Researcher: The target is a bacterial MGMT family protein: MEQHKRKQPHTFEAIWQLARQIPFGRVTTYGRLARLAGDPRLSRVVGYAMHGAPPDVPCHRVVNRQGELSDAFSPLGKATHRALLEAEGVPFLPDGRVDLKAVLWPRP

The starting binder is this nanobody, numbered sequentially: EVQLLESGGGLVQPGGSLRLSCAASGFDISNYVMSWVRQAPGKGPEWVSGIYYYGGLKYYADSVKGRFTISRDNSKNTLYLQMNSLRAEDTAVYYCARVGGGSSLGSLAYRGQGTLVTVSS

Here is the predicted structure of the unmutated complex.
């Protein structure tokens, strides 16, 4: 019945449903997704939700507010995250950050 | 439990071809982005190719583009890498990997032990 963090399925499920709406080739940030979920203080919870996301949730389309890639992807951490976004045509700045000006999801 | 078993490596002359296979068990590859990674002796690991969970979107490193082809057979739960026009710099251990968000411990659970490809005269 009751489980650890997974005992909050309605919160994670809501975050996952919002993440599923991020279009192919676009990105958003943890903070923007938290605000969309109703509380900008939920950025850490969004991070946890992305870590445990079902395979159909495009968690690679969620980056931090600086556009930095995550080491949480396997294999190869940030290199994997980069490869997933590059396959969708997402551009990068010379320093390796996502070009947020080009691809930030315009919805809220 | 998740297992990935690579096979098909071996010794081949420059210009030759090899086909690598990766048999997956414990999960359905049709639901995941799958990838090939290689590690040459004395070098860091390199992302080679990836295929999204439906067969329409594929990624290739610039160093292999036009020479390697990734594919999957979902009915056999198997990932493939066709390697043509092989060069000495392709010499490496090749790993099959399930792409996921996770810790470094999850990395070990999501790749096989690798298959050695040696390209030499």
């Amino acid at each position: 019945m009751e489980q650890h963090k997974r005992k909050q399925p309605h919160t994670f499920e809501a975050i996952w449903q919002l993440a599923r709406q991020i279009p192919f080739g676009r990105v958003t940030t943890y903070g923007r997704l938290a605000r969309l979920a109703g509380d900008p203080r939920l950025s850490r919870v969004v991070g946890y939700a992305m870590h445990g996301a079902p395979p159909d949730v495009p968690c690679h389309r969620v980056v931090n507010r600086q556009g930095e890639l995550s080491d949480a992807f396997s294999p190869l951490g940030k290199a994997t995250h980069r490869a997933l976004l590059e396959a969708e045509g997402v551009p990068f700045l010379p320093d390796g950050r996502v070009d947020l000006k080009a691809v930030l999801w315009p919805r809220p | 439990e998740v297992q990935l078993l690579e096979s098909g490596g071996g010794l081949v002359q420059p210009g030759g071809s090899l086909r690598l296979s990766c048999a997956a068990s414990g999960f359905d590859i049709s639901n995941y982005v799958m990838s090939w990674v290689r590690q040459a002796p004395g070098k860091g690991p390199e992302w080679v190719s990836g295929i999204y969970y439906y067969g329409g979107l594929k990624y290739y490193a610039d160093s292999v583009k036009g020479r390697f082809t990734i594919s999957r057979d979902n009915s056999k739960n198997t990932l493939y890498l066709q390697m043509n026009s092989l060069r000495a710099e392709d010499t490496a251990v090749y790993y099959c990997a399930r792409v996921g968000g996770g810790s470094s411990l999850g990395s070990l659970a999501y790749r096989g032990q690798g298959t050695l490809v040696t390209v030499s005269s």

Modeller: All structures and binding changes here are computed, not measured.

Researcher: Suppose G100D/G101S is introduced into the binder's CDR3. What happens to binding?

Modeller: It likely improves, and this variant becomes the parent. G101 only grazes the target, whereas S101 rests against target F73. D100 keeps one of glycine's two hydrogen bonds to target S74. Replacing two glycines may steady the loop, but neither mutation can be credited alone.

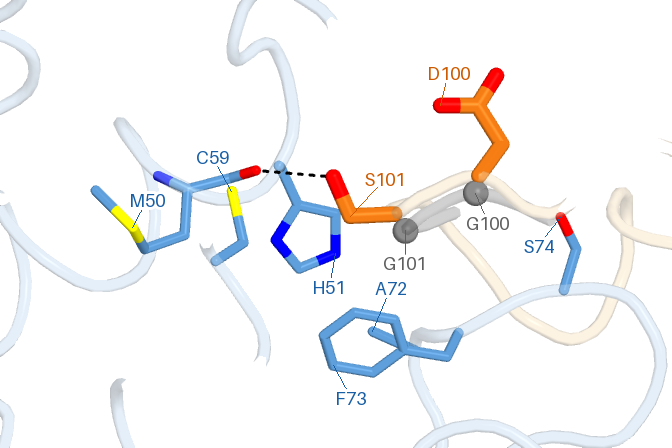
G100D/G101S near target F73 and S74, with old side chains gray, new ones orange and target residues blue. Only one of the repeated predictions is pictured each time, with dashes for its possible hydrogen bonds; the discussion ignores those that don't recur across predictions.

Researcher: What affinity change is expected for N31D/D100P?

Modeller: A large predicted decrease, with no reliable binding arrangement. In the parent, CDR1's N31 skims target P55, and D100 pairs its backbone with target S74. Proline lacks an amide hydrogen and restricts the backbone, so it may disrupt that pairing.

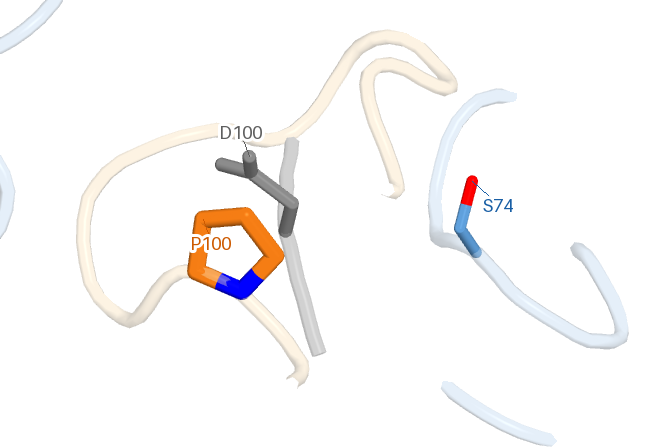
D100P beside target S74.

Researcher: Would N31K/A109G be preferred over the parent?

Modeller: Yes, it is predicted to bind better, and both mutations carry forward. Binder position 31 still only brushes target P55, while G109 in CDR3 gains a faint contact with target S74. Binder Y52 picks up target E88, but binder W47 and Y59 lose packing against target L76 and E86, respectively. These shifts don't clearly explain the gain.

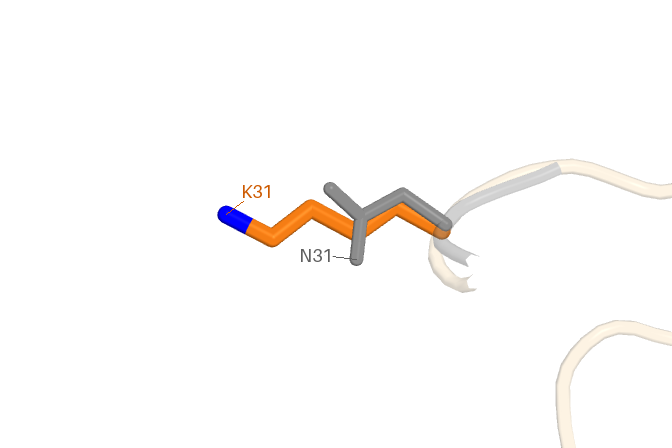
N31K, with no target residue near enough to draw.

Researcher: What happens to binding with A97W/S101T in CDR3?

Modeller: It likely goes down. W97 meets target P75, as alanine does. T101 retains target F73 but loses the parent serine's contact with target C59 and hydrogen bond to the target M50 backbone. Binder S103 also loses its backbone bond to target A72, suggesting that the added bulk displaces the loop.

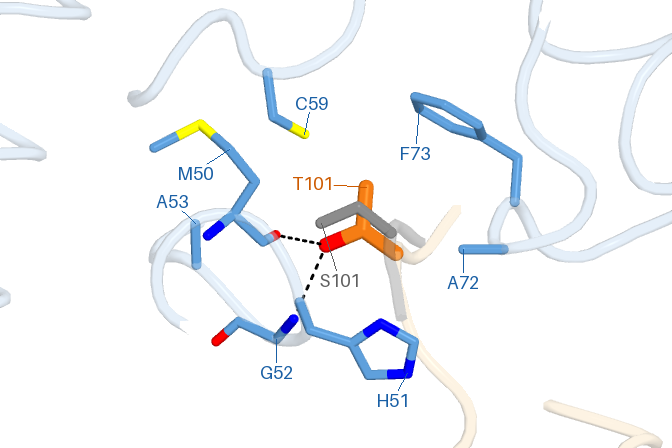
S101T among target M50, C59, A72 and F73.

Researcher: Suppose the binder carries S35A/R98K. How does binding respond?

Modeller: It probably weakens. CDR1 position 35 loses a marginal contact with target P75, while CDR3 position 98 still grazes target S74 and P75. Binder V37 and Y52 lose packing against target P75 and E88, respectively, so the effect may be indirect.

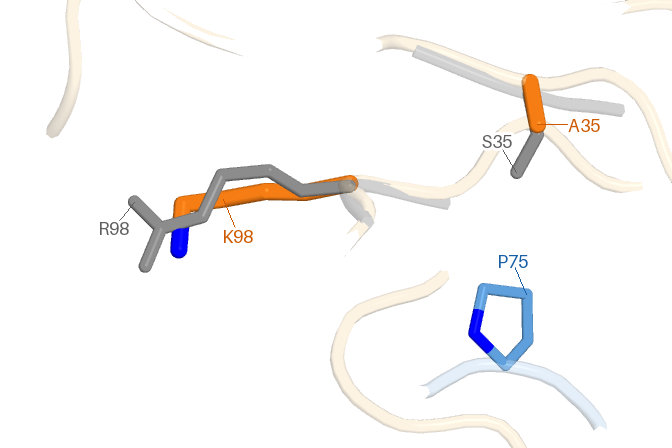
S35A/R98K near target P75.

Researcher: What is the expected affinity change for V99S/G109H?

Modeller: A steep predicted drop, leaving the binder's placement uncertain. The parent's V99 sits against target T80, and G109 lies at the edge of target S74. Serine may sacrifice nonpolar packing, histidine may crowd the loop, or both.

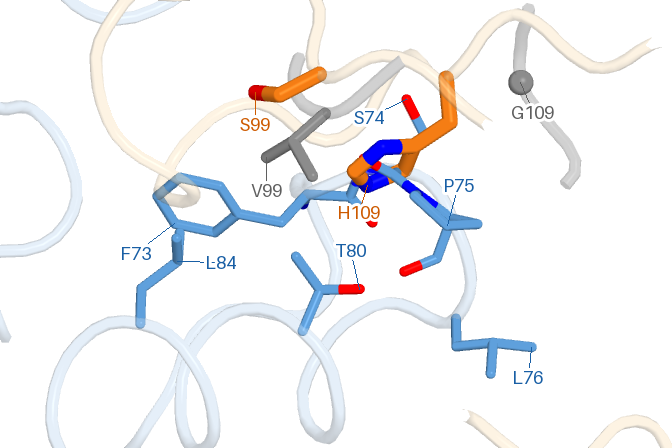
V99S/G109H laid onto the parent's pose, near target S74, P75 and T80.

Researcher: Would S101L/S103P engage the target better than the parent?

Modeller: No, they are predicted to bind about equally, so the parent stays. L101 trades the hydrogen bond to target M50 for broader packing that includes M50 and A72. P103 loses the backbone bond to target A72, while binder W47 and D100 gain hydrogen bonds to target T80 and S74, respectively. Gains and losses may cancel.

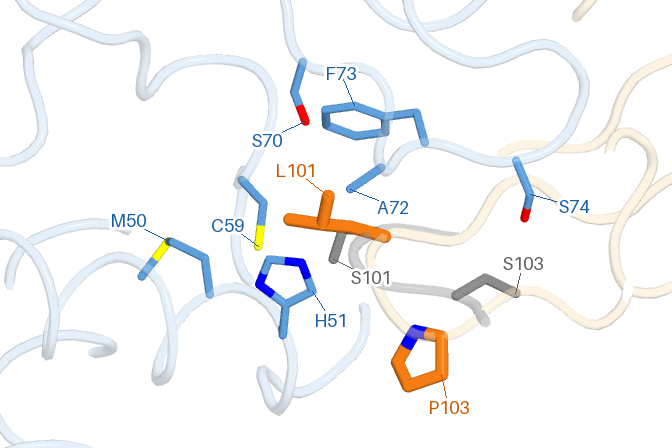
S101L/S103P near target M50, C59, A72 and F73.

Researcher: What happens to binding in the Y32M/Y54W variant?

Modeller: It likely falls. In CDR1, M32 keeps tyrosine's contact with target P55. In CDR2, W54 exchanges a hydrogen bond to target R61 for packing against target F24 and H60. Methionine may cover proline less well than an aromatic ring does, or tryptophan may fit awkwardly.

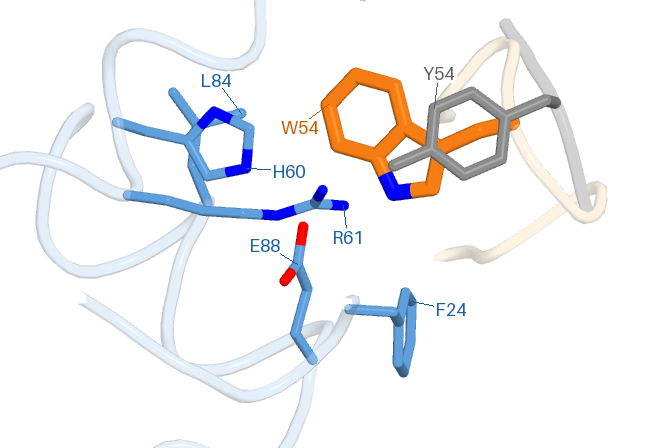
Y54W near target F24, H60 and R61.

Researcher: Suppose D28T/Y54D is introduced. What would binding do?

Modeller: Probably change very little, and the parent is kept. CDR1 position 28 has no persistent target contact either way. D54 loses tyrosine's hydrogen bond to target R61 and gains nothing steady, suggesting that this bond contributes little.

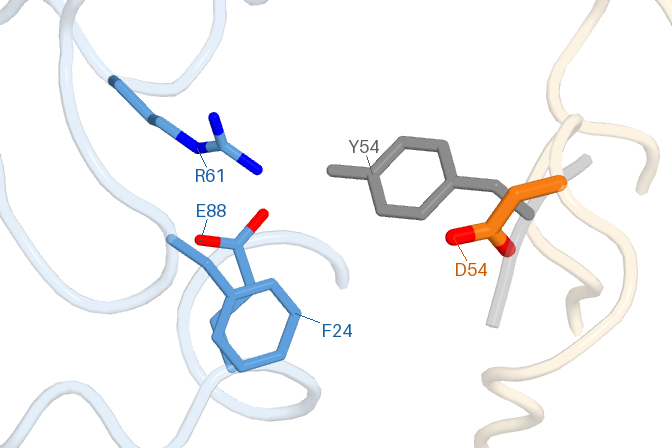
Y54D with target F24, R61 and E88.

Researcher: How is affinity expected to change with Y52M/Y53W in CDR2?

Modeller: It is predicted to increase, making this the new parent. M52 keeps packing against target L84 but gives up tyrosine's hydrogen bond there and its contacts with target A87 and E88. Where Y53 only skims the surface, W53 hydrogen-bonds to the target P55 backbone and leans on target D56. Binder W47 and Y54 gain hydrogen bonds to target T80 and E88, respectively. Tryptophan's broad ring and NH donor may suit this target loop, while flexible methionine may let its neighbours settle.

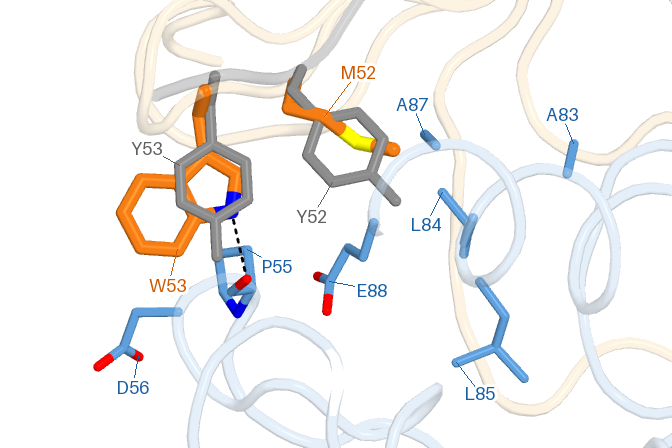
Y52M/Y53W near target P55, D56 and L84.

Researcher: Would V33I/M52Y be preferred over this parent?

Modeller: No, the parent is predicted to bind better. CDR1's I33 contacts target L84, as valine does, and Y52 regains its hydrogen bond to that residue's backbone and its contact with target A87. The contacts alone don't explain the decline, though two larger side chains may crowd target L84.

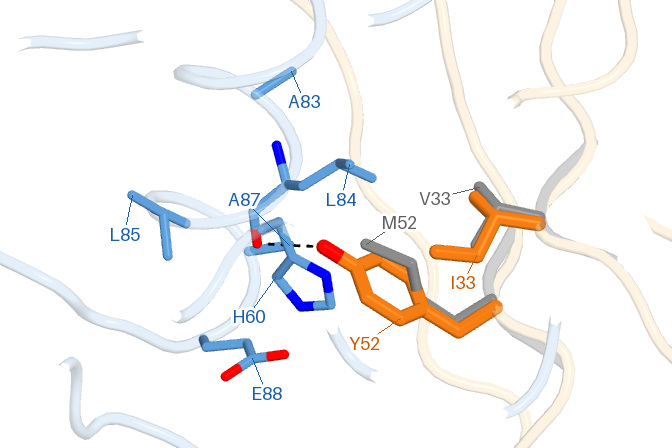
V33I/M52Y around target L84 and A87.

Researcher: What happens to binding with S103G/S107G in CDR3?

Modeller: It likely stays put, so neither mutation is kept. G103 and G107 preserve their backbone bonds to target A72 and L76, respectively, which need no side chain. The contacts between binder S103 and target S74 disappear, as do backbone bonds from binder S101 and G102. New packing of binder L108 against target P75 may compensate.

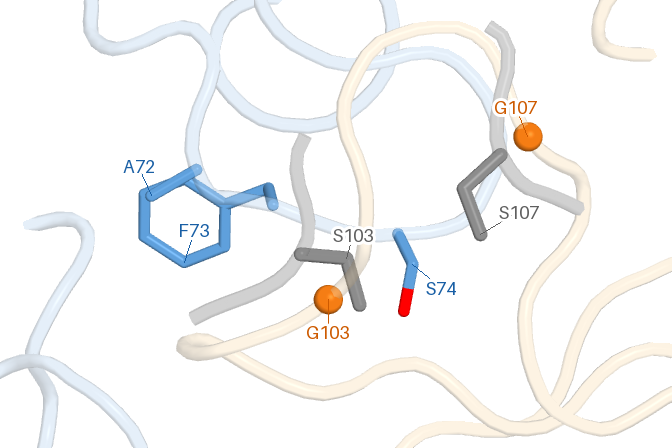
S103G/S107G with target A72, F73 and S74.

Researcher: Suppose S103G/S104G goes in instead. What happens to binding?

Modeller: Probably very little, and the parent stands. G103 loses serine's hydrogen bonds to target A72 and S74, and G104 loses a glancing contact with target D71. Both serines appear dispensable.

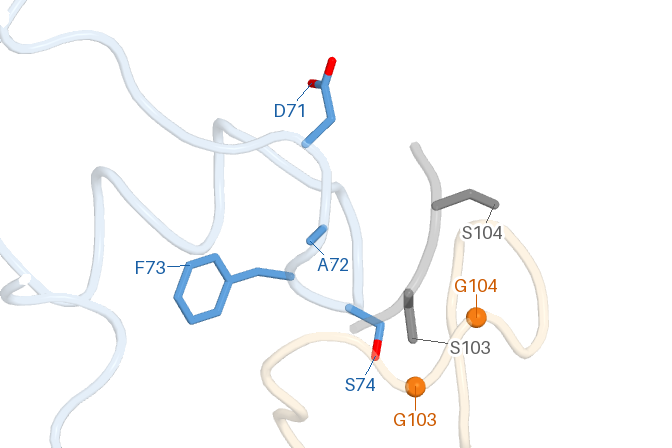
S103G/S104G near target D71, A72 and S74.

Researcher: What affinity change is expected for L57V/L105P?

Modeller: None to speak of is predicted, so the parent remains. In CDR2, the shorter V57 keeps target F24 and A87 but no longer reaches E88. In CDR3, P105 meets target D71 as leucine does, though binder S101 and S107 each lose a backbone bond. The retained packing may be enough.

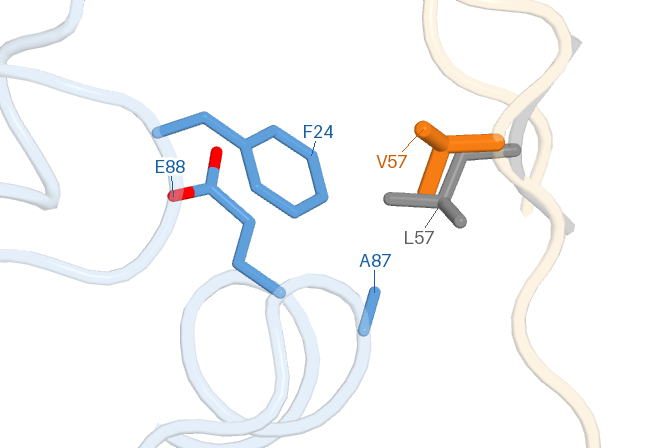
L57V beside target F24, A87 and E88.

Researcher: Would K31D/L105R be favored over the parent?

Modeller: No, neither is predicted to bind better, and the parent stays. D31 grazes target P55 just as lysine does, while R105 loses leucine's contact with target D71 and forms no steady salt bridge. Tolerance of aspartate at binder position 31 suggests that proline is the problem in N31D/D100P.

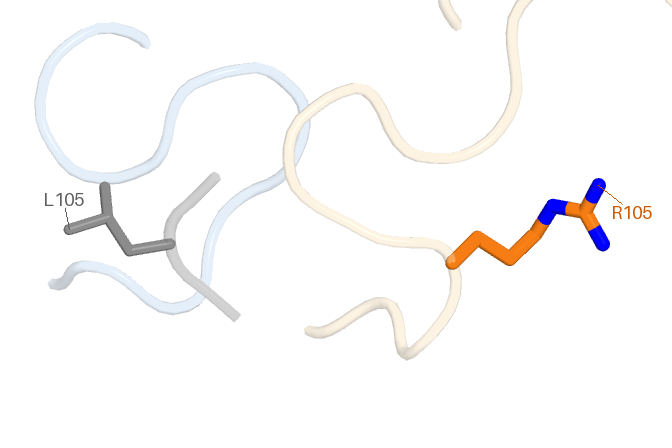
L105R, with the parent laid onto the variant's pose and no target residue near enough to draw.

Researcher: What happens to binding in the Y54V/S103W variant?

Modeller: It likely falls sharply, and no dependable complex emerges. The parent's Y54 lies against target F24 and hydrogen-bonds to target H60 and E88, while its S103 bonds to target A72 and S74. Both positions tolerate some other replacements, so tryptophan's bulk is a plausible cause, although losing tyrosine's newer contacts may also matter.

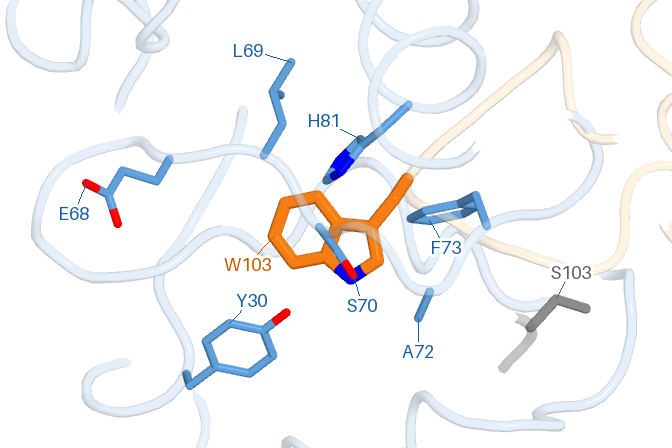
S103W laid onto the parent's pose, near target S70, A72 and F73.

Researcher: Suppose V99S/G109N is introduced. How does binding fare?

Modeller: It probably weakens greatly, with no trustworthy placement on the target. The parent's V99 contact with target T80 is again at stake, as is the space where its G109 approaches target S74. V99S features in two severe predicted losses, but both variants also replace G109, so either position could be responsible.

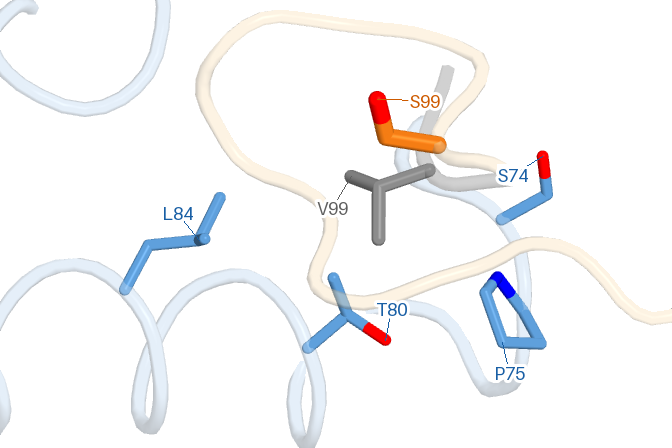
V99S laid onto the parent's pose, near target T80 and L84.

Researcher: Which design is best overall?

Modeller: The one carrying N31K/Y52M/Y53W/G100D/G101S/A109G, which has a confidently modelled interface and is predicted to bind far better than the start: EVQLLESGGGLVQPGGSLRLSCAASGFDISKYVMSWVRQAPGKGPEWVSGIMWYGGLKYYADSVKGRFTISRDNSKNTLYLQMNSLRAEDTAVYYCARVDSGSSLGSLGYRGQGTLVTVSS

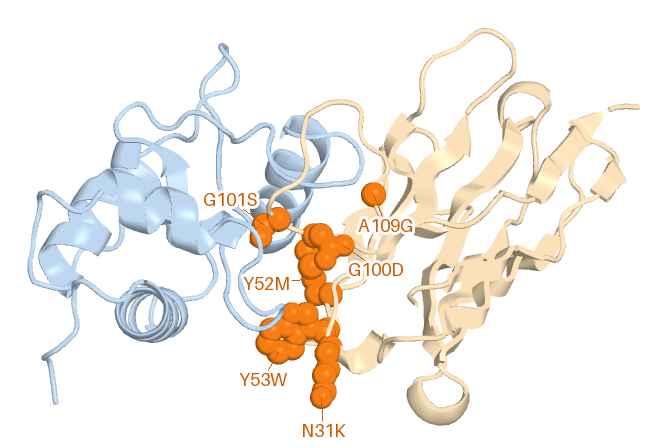
The final complex, with the target pale blue, the binder pale orange and side chains that differ from the start as orange spheres.

Researcher: What does this target want from a binder?

Modeller: The predictions favor nonpolar coverage of target P75, L76, T80 and A83, supplied by framework V37, P45 and W47 with CDR3's A97, V99 and L108. Binder V33 and M52 cover target L84, while binder L57 and Y59 meet target A87. Aromatic Y32 and W53 on the binder suit the target loop around P55.

They also favor CDR3 backbone hydrogen bonds to target A72, S74 and L76, with aspartate at binder position 100 and a serine at 101 that reaches the target M50 backbone. Binder positions 28, 31, 104, 105 and 107 appear forgiving, and 103 accepts glycine or proline.

Because the mutations come in pairs, the cautions are inferences. The predictions argue most strongly against proline at binder position 100, Y54V/S103W, and a polar residue at 99 combined with a larger one at 109. They also disfavor A97W/S101T, V33I/M52Y, Y32M/Y54W and S35A/R98K, so added bulk and even conservative swaps deserve care where the binder already fits closely.